How does an antibody grip a surface where small, greasy side chains lie among charges and polar loops? This site on a DUF6416 domain-containing protein from Streptomyces yangpuensis poses that problem: a binder must cover the nonpolar parts without burying charges unpaired. Every structure and binding outcome here comes from prediction, not measurement.

The target: MRYLNETDPEWDRHDGGAGHDEAPWGTADGDLAHEYLAALRAQGTDNARRVFDHLVEHPGAQVTSAELDERVLGAPAGEVNPHRVSGVVSAMCKPLEGAGRRYPFTWWEQEVGVGARYGVRPSVAAVFLAARIRLDRGAGPS

The starting antibody Fv: VH: QVQLQQSGAELVKPGASVKISCKASGYTYDDEQFNWVKQRPGKGLEWIGQIILDSGFTNYNGKFKGKATLTADKSSSTAYMQFSSLTSEDSAVYFCARDIIGVPLAFDYWGQGTTLTVSS VL: DIQMTQTTSSLSASLGDRVSISCRASQDILVFLNWYQQKPDGTVKLLIHYAEELASGVPSRFSGSGFGTDYSLTITNLEQEDIATYFCQQNFLIPVTFGAGTKLEIK

Computed backbone of the complex, before any changes:
């Protein structure tokens, strides 16, 4: 994995075509982040949740579609297909349609053989990690 | 269990270079993150930086950029910190520490510390 | 950089007492606050992460609380082995930073 520091200009130049004029995520957005995570958990599969969890657990990392397909979605060696990930990313975007919010992740241009890259700015990852902790504590241990 | 074993104490002259090691053993992970922390009496604890074992990616505290260089040997699960142009202000105990899995920059295991003394 | 302030530099208490150690961040750090214990021999151990989650093997007489900027570590039923210096540390943003420490002594 390649990593970007919090202040790297790549965070502001690559928005995956999604809502870069929309409001960014900050520490005041805990309730909305909580709602987003709950919406991911309510989807019919875990794939969007698992991909987003991976990105926020590796803040600043640029993770390729090939890496996500293999390490998160469980593609066998030699069967990695970066195109499987694009559908999961669409599902990751779905809860924010019409919310007036920048997507929590950044998308970078596709490279031959590895697909697109995805990542979460460290400060944004912290917002969602805190919301996830709150969601997990609110669900209560069994 | 998990153990972080640091190299022994160093006594060096001003202007010298030194390289301190930290070897992880026991239960280890491919993407371990090694951190270095400086402790001087009365100055508390200062995070120097981290290195990700698998990728070699580094993050430095700006205070230590140009002073410390972090490297790692993935095959031996060993992280290194090298100082150059040492001064008496570099005299301290230096710890290596490892992140909790899935909790960035919260340190669940610490090495025993390496005492560096810079003396003319 | 985020400054972490522990206003009490040292604290004396008796065996069996309950003590609380405060830590304040210069900005909102959500819940990204850890507590460490450094014994007199210099060894360091994690007590608490995510403000209130007890690390493995840490006695339940240790507890943490707080959110935003204000945090505390509480030790109940104080024991001789609790003689140590206690540091808070934020892991919200790089560079991660530590409080100056609170030294606990037993009367």
């Amino acid at each position: 994995m390649r990593y970007l520091n919090e202040t790297d200009p790549e965070w502001d130049r690559h928005d995956g075509g999604a809502g870069h004029d929309e409001a960014p995520w900050g520490t005041a957005d805990g309730d909305l982040a909580h709602e987003y995570l709950a919406a991911l958990r309510a989807q019919g599969t875990d794939n969007a949740r698992r991909v987003f969890d991976h990105l926020v657990e590796h803040p600043g990392a640029q993770v390729t579609s090939a890496e996500l397909d293999e390490r998160v979605l469980g593609a066998p060696a030699g069967e990695v297909n970066p195109h499987r990930v694009s559908g999961v990313v669409s599902a990751m975007c779905k809860p924010l349609e019409g919310a007036g919010r920048r997507y929590p992740f950044t998308w970078w241009e596709q490279e031959v053989g590895v697909g697109a890259r995805y990542g979460v700015r460290p400060s944004v990852a912290a917002v969602f990690l805190a919301a996830r902790i709150r969601l997990d504590r609110g669900a209560g241990p069994s | 269990q998990v153990q972080l074993q640091q190299s022994g104490a160093e006594l060096v002259k001003p202007g010298a270079s030194v390289k301190i090691s930290c070897k992880a053993s026991g239960y280890t992970y491919d993407d371990e993150q090694f951190n270095w922390v400086k402790q001087r009496p009365g100055k508390g604890l200062e995070w120097i930086g981290q290195i990700i074992l698998d990728s070699g990616f580094t993050n430095y505290n700006g205070k230590f950029k140009g002073k410390a260089t972090l490297t790692a040997d993935k095959s031996s699960s060993t992280a290194y910190m090298q100082f150059s142009s040492l001064t008496s202000e570099d005299s301290a105990v230096y710890f290596c520490a490892r992140d909790i899995i899935g909790v960035p920059l919260a340190f669940d295991y610490w090495g025993q510390g390496t005492t560096l003394t810079v003396s003319s | 950089d985020i400054q972490m302030t522990q206003t009490t530099s040292s604290l004396s208490a008796s065996l069996g007492d309950r003590v609380s150690i405060s830590c304040r961040a210069s900005q909102d750090i959500l819940v990204f606050l850890n507590w460490y214990q450094q014994k007199p021999d210099g060894t360091v151990k994690l007590l608490i992460h995510y403000a209130e989650e007890l690390a493995s093997g840490v006695p339940s007489r240790f507890s943490g609380s707080g959110f935003g900027t204000d945090y505390s570590l509480t030790i109940t039923n104080l024991e001789q082995e609790d003689i140590a210096t206690y540091f808070c540390q934020q892991n919200f943003l790089i560079p991660v930073t530590f409080g100056a420490g609170t030294k606990l002594e037993i009367k």

Numbering is sequential along each chain. Binder residues are marked VH or VL, and unmarked residues are the target's. Each trial mutates the template, the best design so far.

Initially, VL loops cover the target helix from S123 to R137, where VL E52 and VL E53 form salt bridges. VH rests against Y3 and P59.

Would VH F57->A with VH P104->E hurt binding? Yes, it's predicted to. In the template, the CDR-H2 phenylalanine lies against Y3 and the CDR-H3 proline against P59. The variant cannot be placed reliably, so its contacts are unknown. Losing either nonpolar contact could be responsible.

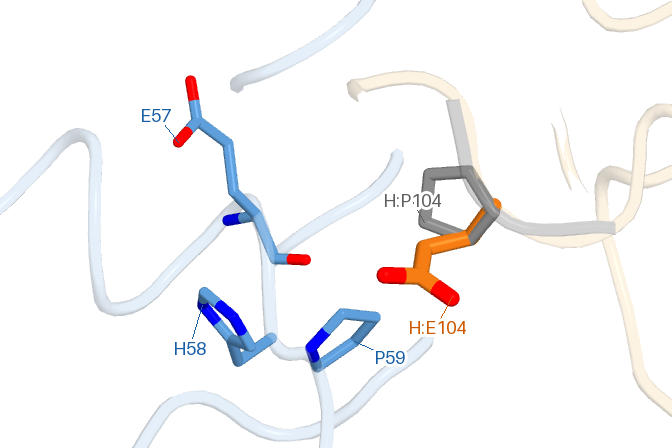
VH P104->E overlaid on the earlier pose, with the old side chain gray, the new one orange and target E57, H58 and P59 blue. Only one of the repeated predictions is pictured each time, with dashes for its possible hydrogen bonds; the text counts only contacts that most of the models share.

Does VH F57->Y with VL Y50->K impair binding? Yes, modelled binding is impaired, and no dependable arrangement emerges. The VH ring that meets Y3 gains a hydroxyl. In CDR-L2, lysine replaces a residue that contacts I133 and makes a backbone hydrogen bond to R137, whose positive charge might repel it.

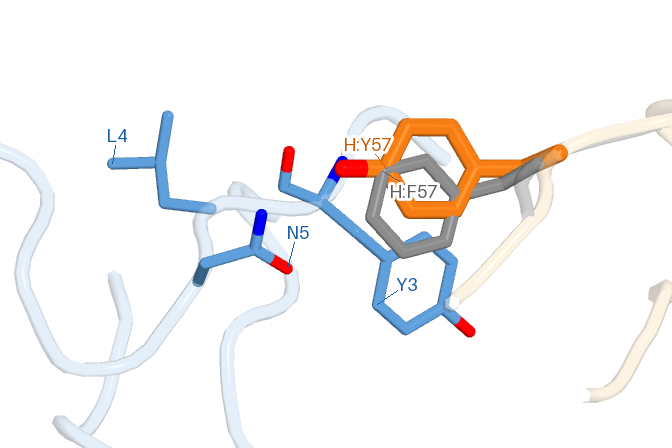
VH F57->Y overlaid on the earlier pose, near target Y3, L4 and N5.

Following VL F32->Y and VL E52->V, how does the binder compare with the template? It is predicted to bind worse, with its placement uncertain. The CDR-L1 phenylalanine covers A126, L129 and A130, where a hydroxyl may be unwelcome, and valine cannot replace the glutamate's salt bridge to R137.

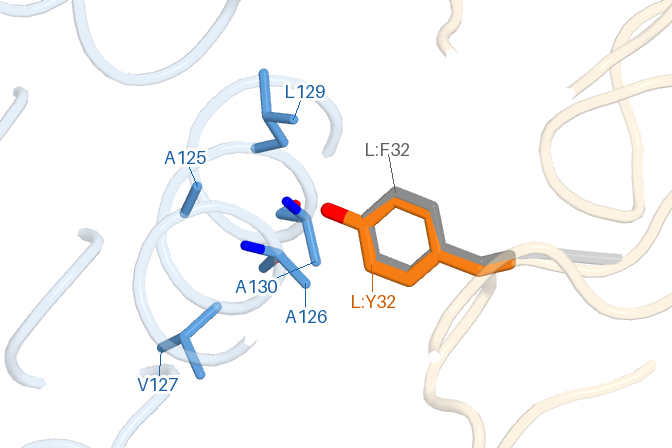
VL F32->Y overlaid on the earlier pose, near target A126, L129 and A130.

Would VH D54->S with VH S55->L weaken the grip? No, it should help, actually, and both enter the template. In CDR-H2, VH 54 goes from no stable contact to brushing R71. VH 55, which only grazed M1 and Y3, now lies against H58 and makes a backbone hydrogen bond to R2. Nearby, VH I52 moves from Y3 to H58, VH F57 gains A61, and VH N59 gains Y3. The benefit may come from this whole loop resettling.

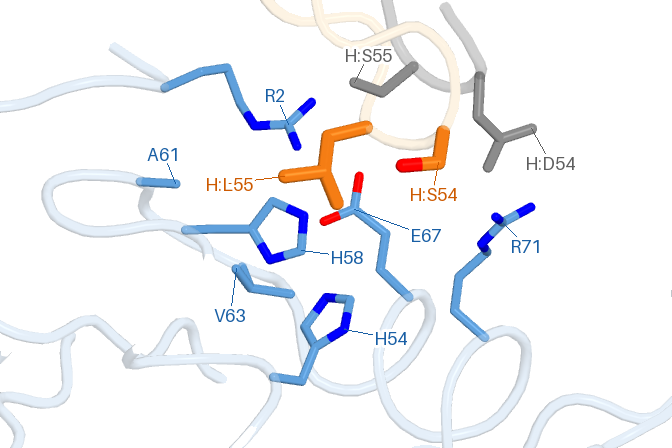
VH D54->S and VH S55->L near target R2, H58 and R71, with the old binder overlaid on the new pose.

Do VH Q33->R and VL Y50->E impair binding? No, they improve predicted binding, and both are kept. The CDR-H1 glutamine hardly reached H58; the longer arginine rests against it and hydrogen-bonds to both H58 and the E57 backbone. VL 50 retains I133, and its new negative charge may suit nearby R137. Either mutation could supply the gain.

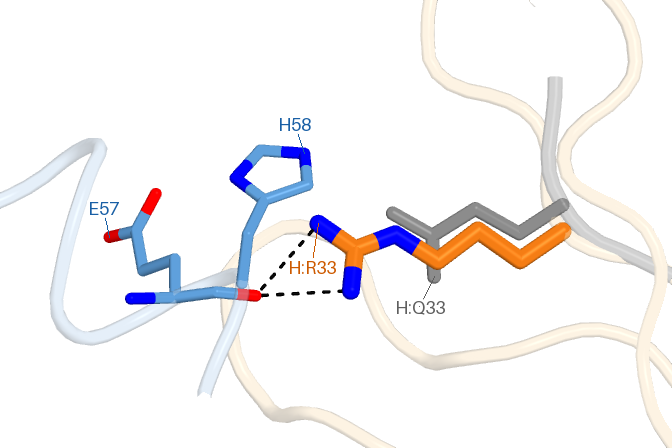
VH Q33->R with target E57 and H58.

After VL F32->Y and VL F92->A, how does binding compare? It is predicted to be far worse, and no trustworthy complex results. Both phenylalanines meet A126 in the template. Adding a hydroxyl to one while removing the other's ring, in CDR-L3, plausibly spoils their shared hydrophobic cover.

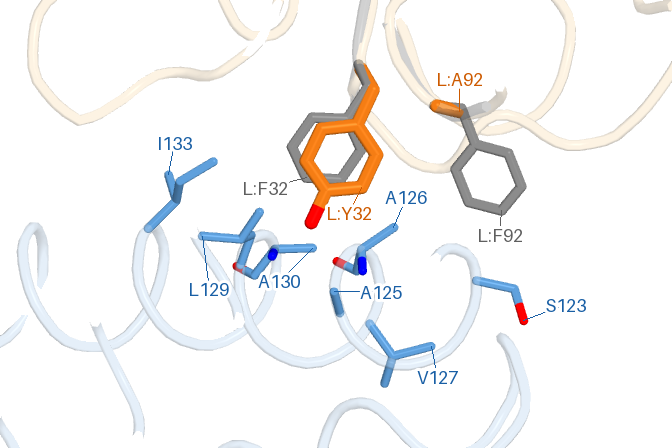
VL F32->Y and VL F92->A overlaid on the earlier pose, near target S123, A126, L129 and A130.

Would VH S54->T with VL E50->F hurt? Yes, weaker binding is expected. VH 54 still skims R71 and VL 50 still meets I133, but VH L55 trades R71 for H58 and VL L30 loses A130. Removing negative charge near R137 may matter, though the contacts do not settle the cause.

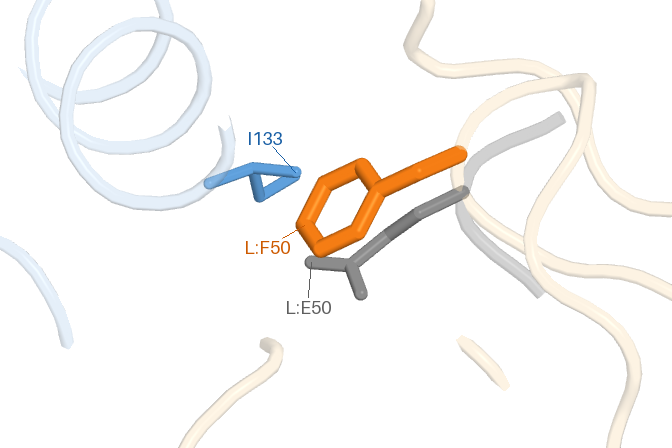
VL E50->F with target I133.

Does VH D30->P impair binding? Yes, in the prediction it does. This CDR-H1 aspartate lightly touches R71, whereas proline has no lasting partner. VH F57 also loses M1, although VH I52 and VH L55 gain H58. Proline may distort the loop or remove a useful attraction to R71.

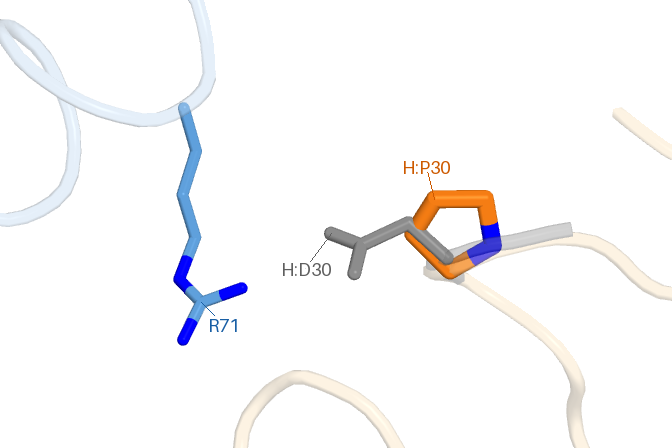
VH D30->P with target R71.

With VH D31->R, how does the binder fare against the template? Its computed binding is worse. The aspartate hydrogen-bonds to H58, while arginine finds no stable contact. Losing that bond is the likeliest cause, though VH L55 also swaps R71 for H58 and VL L30 leaves A130.

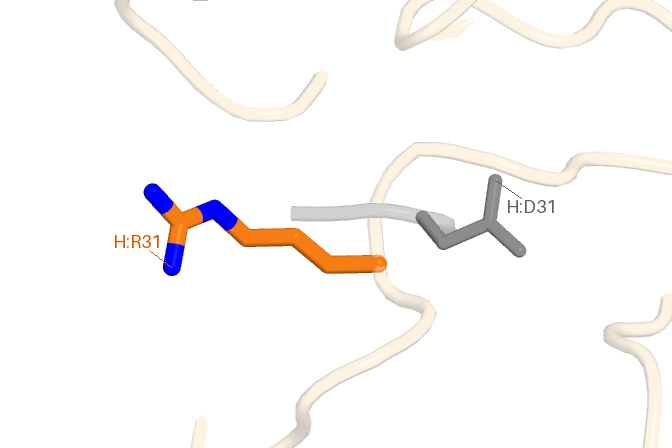
VH D31->R, with the old binder overlaid on the new pose and no target residue close enough to draw.

Would VH N59->M with VL F92->Q hurt binding? Yes, it's predicted to hurt badly. Methionine keeps the asparagine's contact with Y3, but glutamine only grazes T27, P122 and A126, where phenylalanine pressed against A126. The bond from VH D31 to H58 also disappears. Both trials removing the VL F92 ring suffer heavily, suggesting it matters, though neither isolates it.

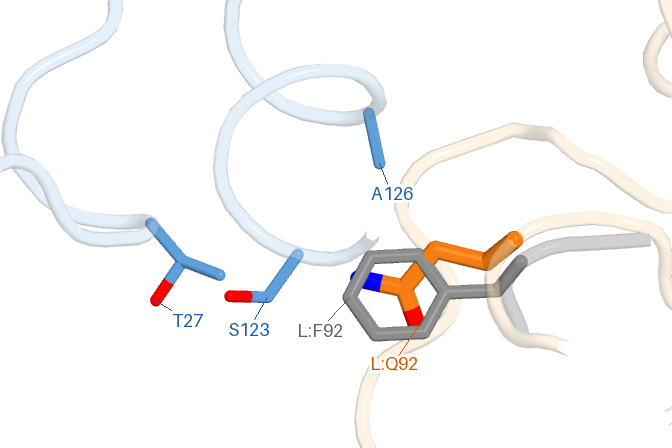
VL F92->Q with target T27, S123 and A126.

Does VH P104->K impair binding? Yes, predicted binding falls. Proline nestles against E57, P59 and L129; lysine holds none of them. The binder shifts, and although VH G102 gains a backbone hydrogen bond with E57, VH R33 loses its hold on E57 and H58. The compact proline appears to help position its neighbours.

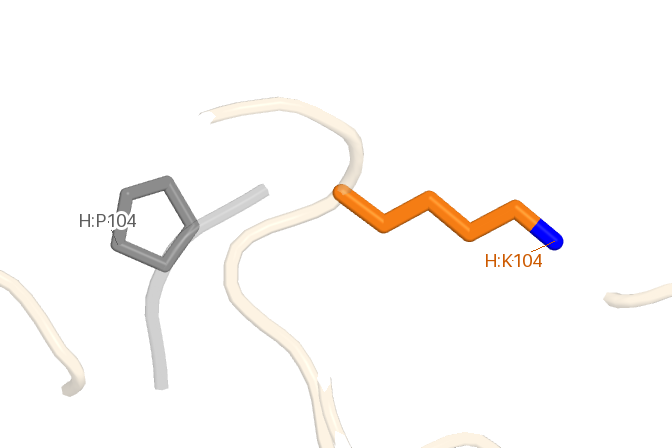
VH P104->K, with the old binder overlaid on the new pose and no target residue within drawing range.

Following VL F32->L, how does the binder compare? It is predicted to bind better and becomes the template. Leucine keeps A126 but gives up L129 and A130, while VH L55 moves from R71 to H58. These contacts do not explain the gain. Perhaps a smaller nonpolar side chain fits more comfortably against the helix, consistent with the setbacks involving tyrosine here.

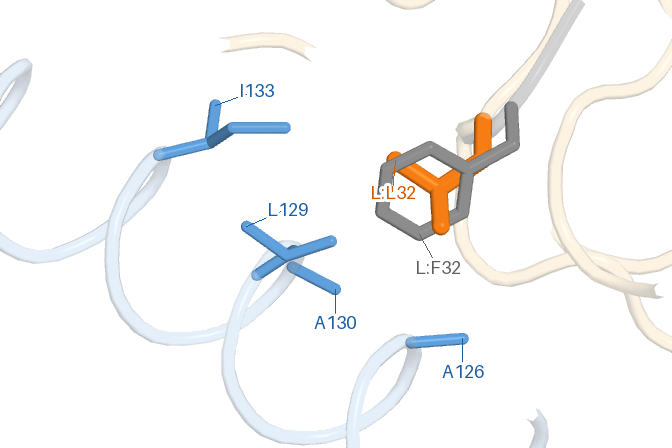
VL F32->L with target A126, L129, A130 and I133.

Would VH P104->V with VL E52->Q loosen the hold? Yes, a large loss is predicted, with no reliable placement. Valine is nonpolar but lacks the proline ring that fits against E57, P59 and L129. Glutamine keeps the glutamate's shape but lacks the charge for its R137 salt bridge. Either difference could be costly.

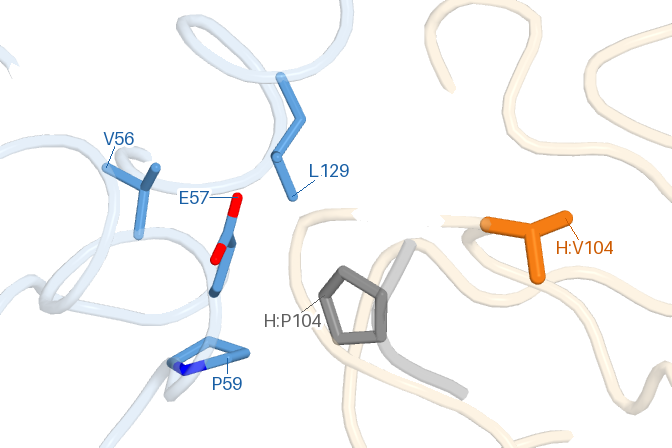
VH P104->V overlaid on the earlier pose, near target V56, E57, P59 and L129.

Do VH S54->D and VL L93->P impair binding? No; modelled binding is about the same, and the template stays. Aspartate turns a glancing contact with R71 into a salt bridge, while proline gives up the leucine's contact with S123. A gain and a loss may be cancelling.

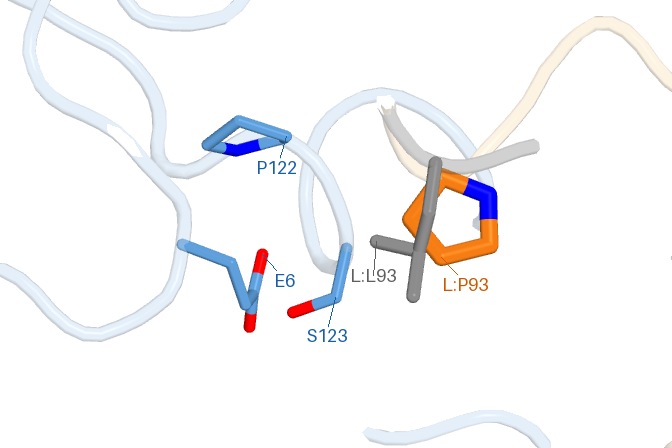
VL L93->P with target E6, P122 and S123.

After VH S54->D and VL I94->P, how does binding compare with the template's? It is predicted to be better, and both are kept. Aspartate again bridges to R71, and VH L55 moves there from H58. In CDR-L3, isoleucine lay against Y3, while proline only brushes Y3 and P122. Since the previous trial shares the aspartate, proline seems better suited to VL 94 than VL 93, though neither mutation is tested alone.

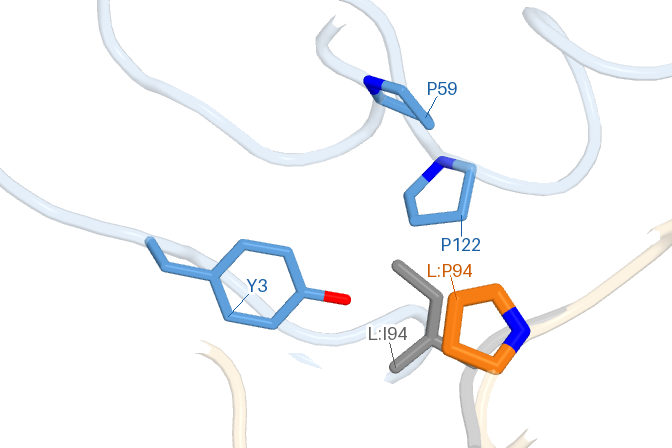
VL I94->P with target Y3, P59 and P122.

The best design carries VH Q33->R, VH S55->L, VL F32->L, VL Y50->E and VL I94->P, with VH D54 restored. It is predicted to bind far better than the start, through a confidently modelled interface.

Its sequence: VH: QVQLQQSGAELVKPGASVKISCKASGYTYDDERFNWVKQRPGKGLEWIGQIILDLGFTNYNGKFKGKATLTADKSSSTAYMQFSSLTSEDSAVYFCARDIIGVPLAFDYWGQGTTLTVSS VL: DIQMTQTTSSLSASLGDRVSISCRASQDILVLLNWYQQKPDGTVKLLIHEAEELASGVPSRFSGSGFGTDYSLTITNLEQEDIATYFCQQNFLPPVTFGAGTKLEIK

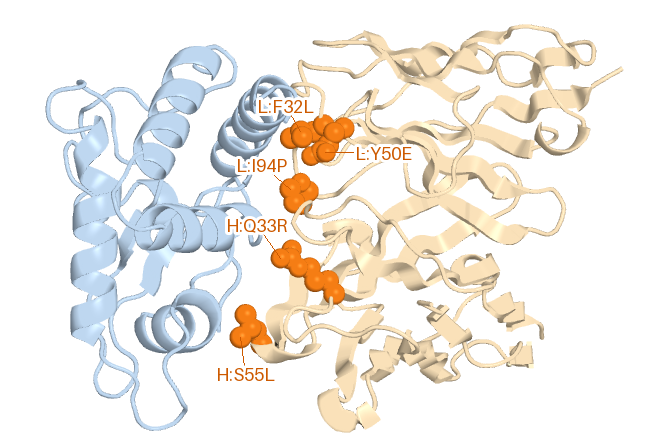
The final complex, with the target pale blue, the binder pale orange and side chains that differ from the start as orange spheres.

What, then, does this target want? Along its helix, the predictions favor nonpolar cover from VL L30, VL L32, VL F92 and VL L93, with leucine preferred to phenylalanine at VL 32. Around R137 they favor acidic side chains: VL E52 and VL E53 form salt bridges, with VL E50 alongside. At E57 and H58 they favor hydrogen bonding from VH R33 and VH D31, beside a compact VH P104 against P59 and L129. VH D54 and VH L55 meet R71 with charge and nonpolar bulk, while VH F57 covers M1 and A61.

The predictions argue against proline at VH 30, arginine at VH 31 and lysine at VH 104. With less certainty, because the mutations come in pairs, they also discourage other replacements of VH P104, tyrosine at VL 32, removing the VL F92 ring and neutralizing VL E52.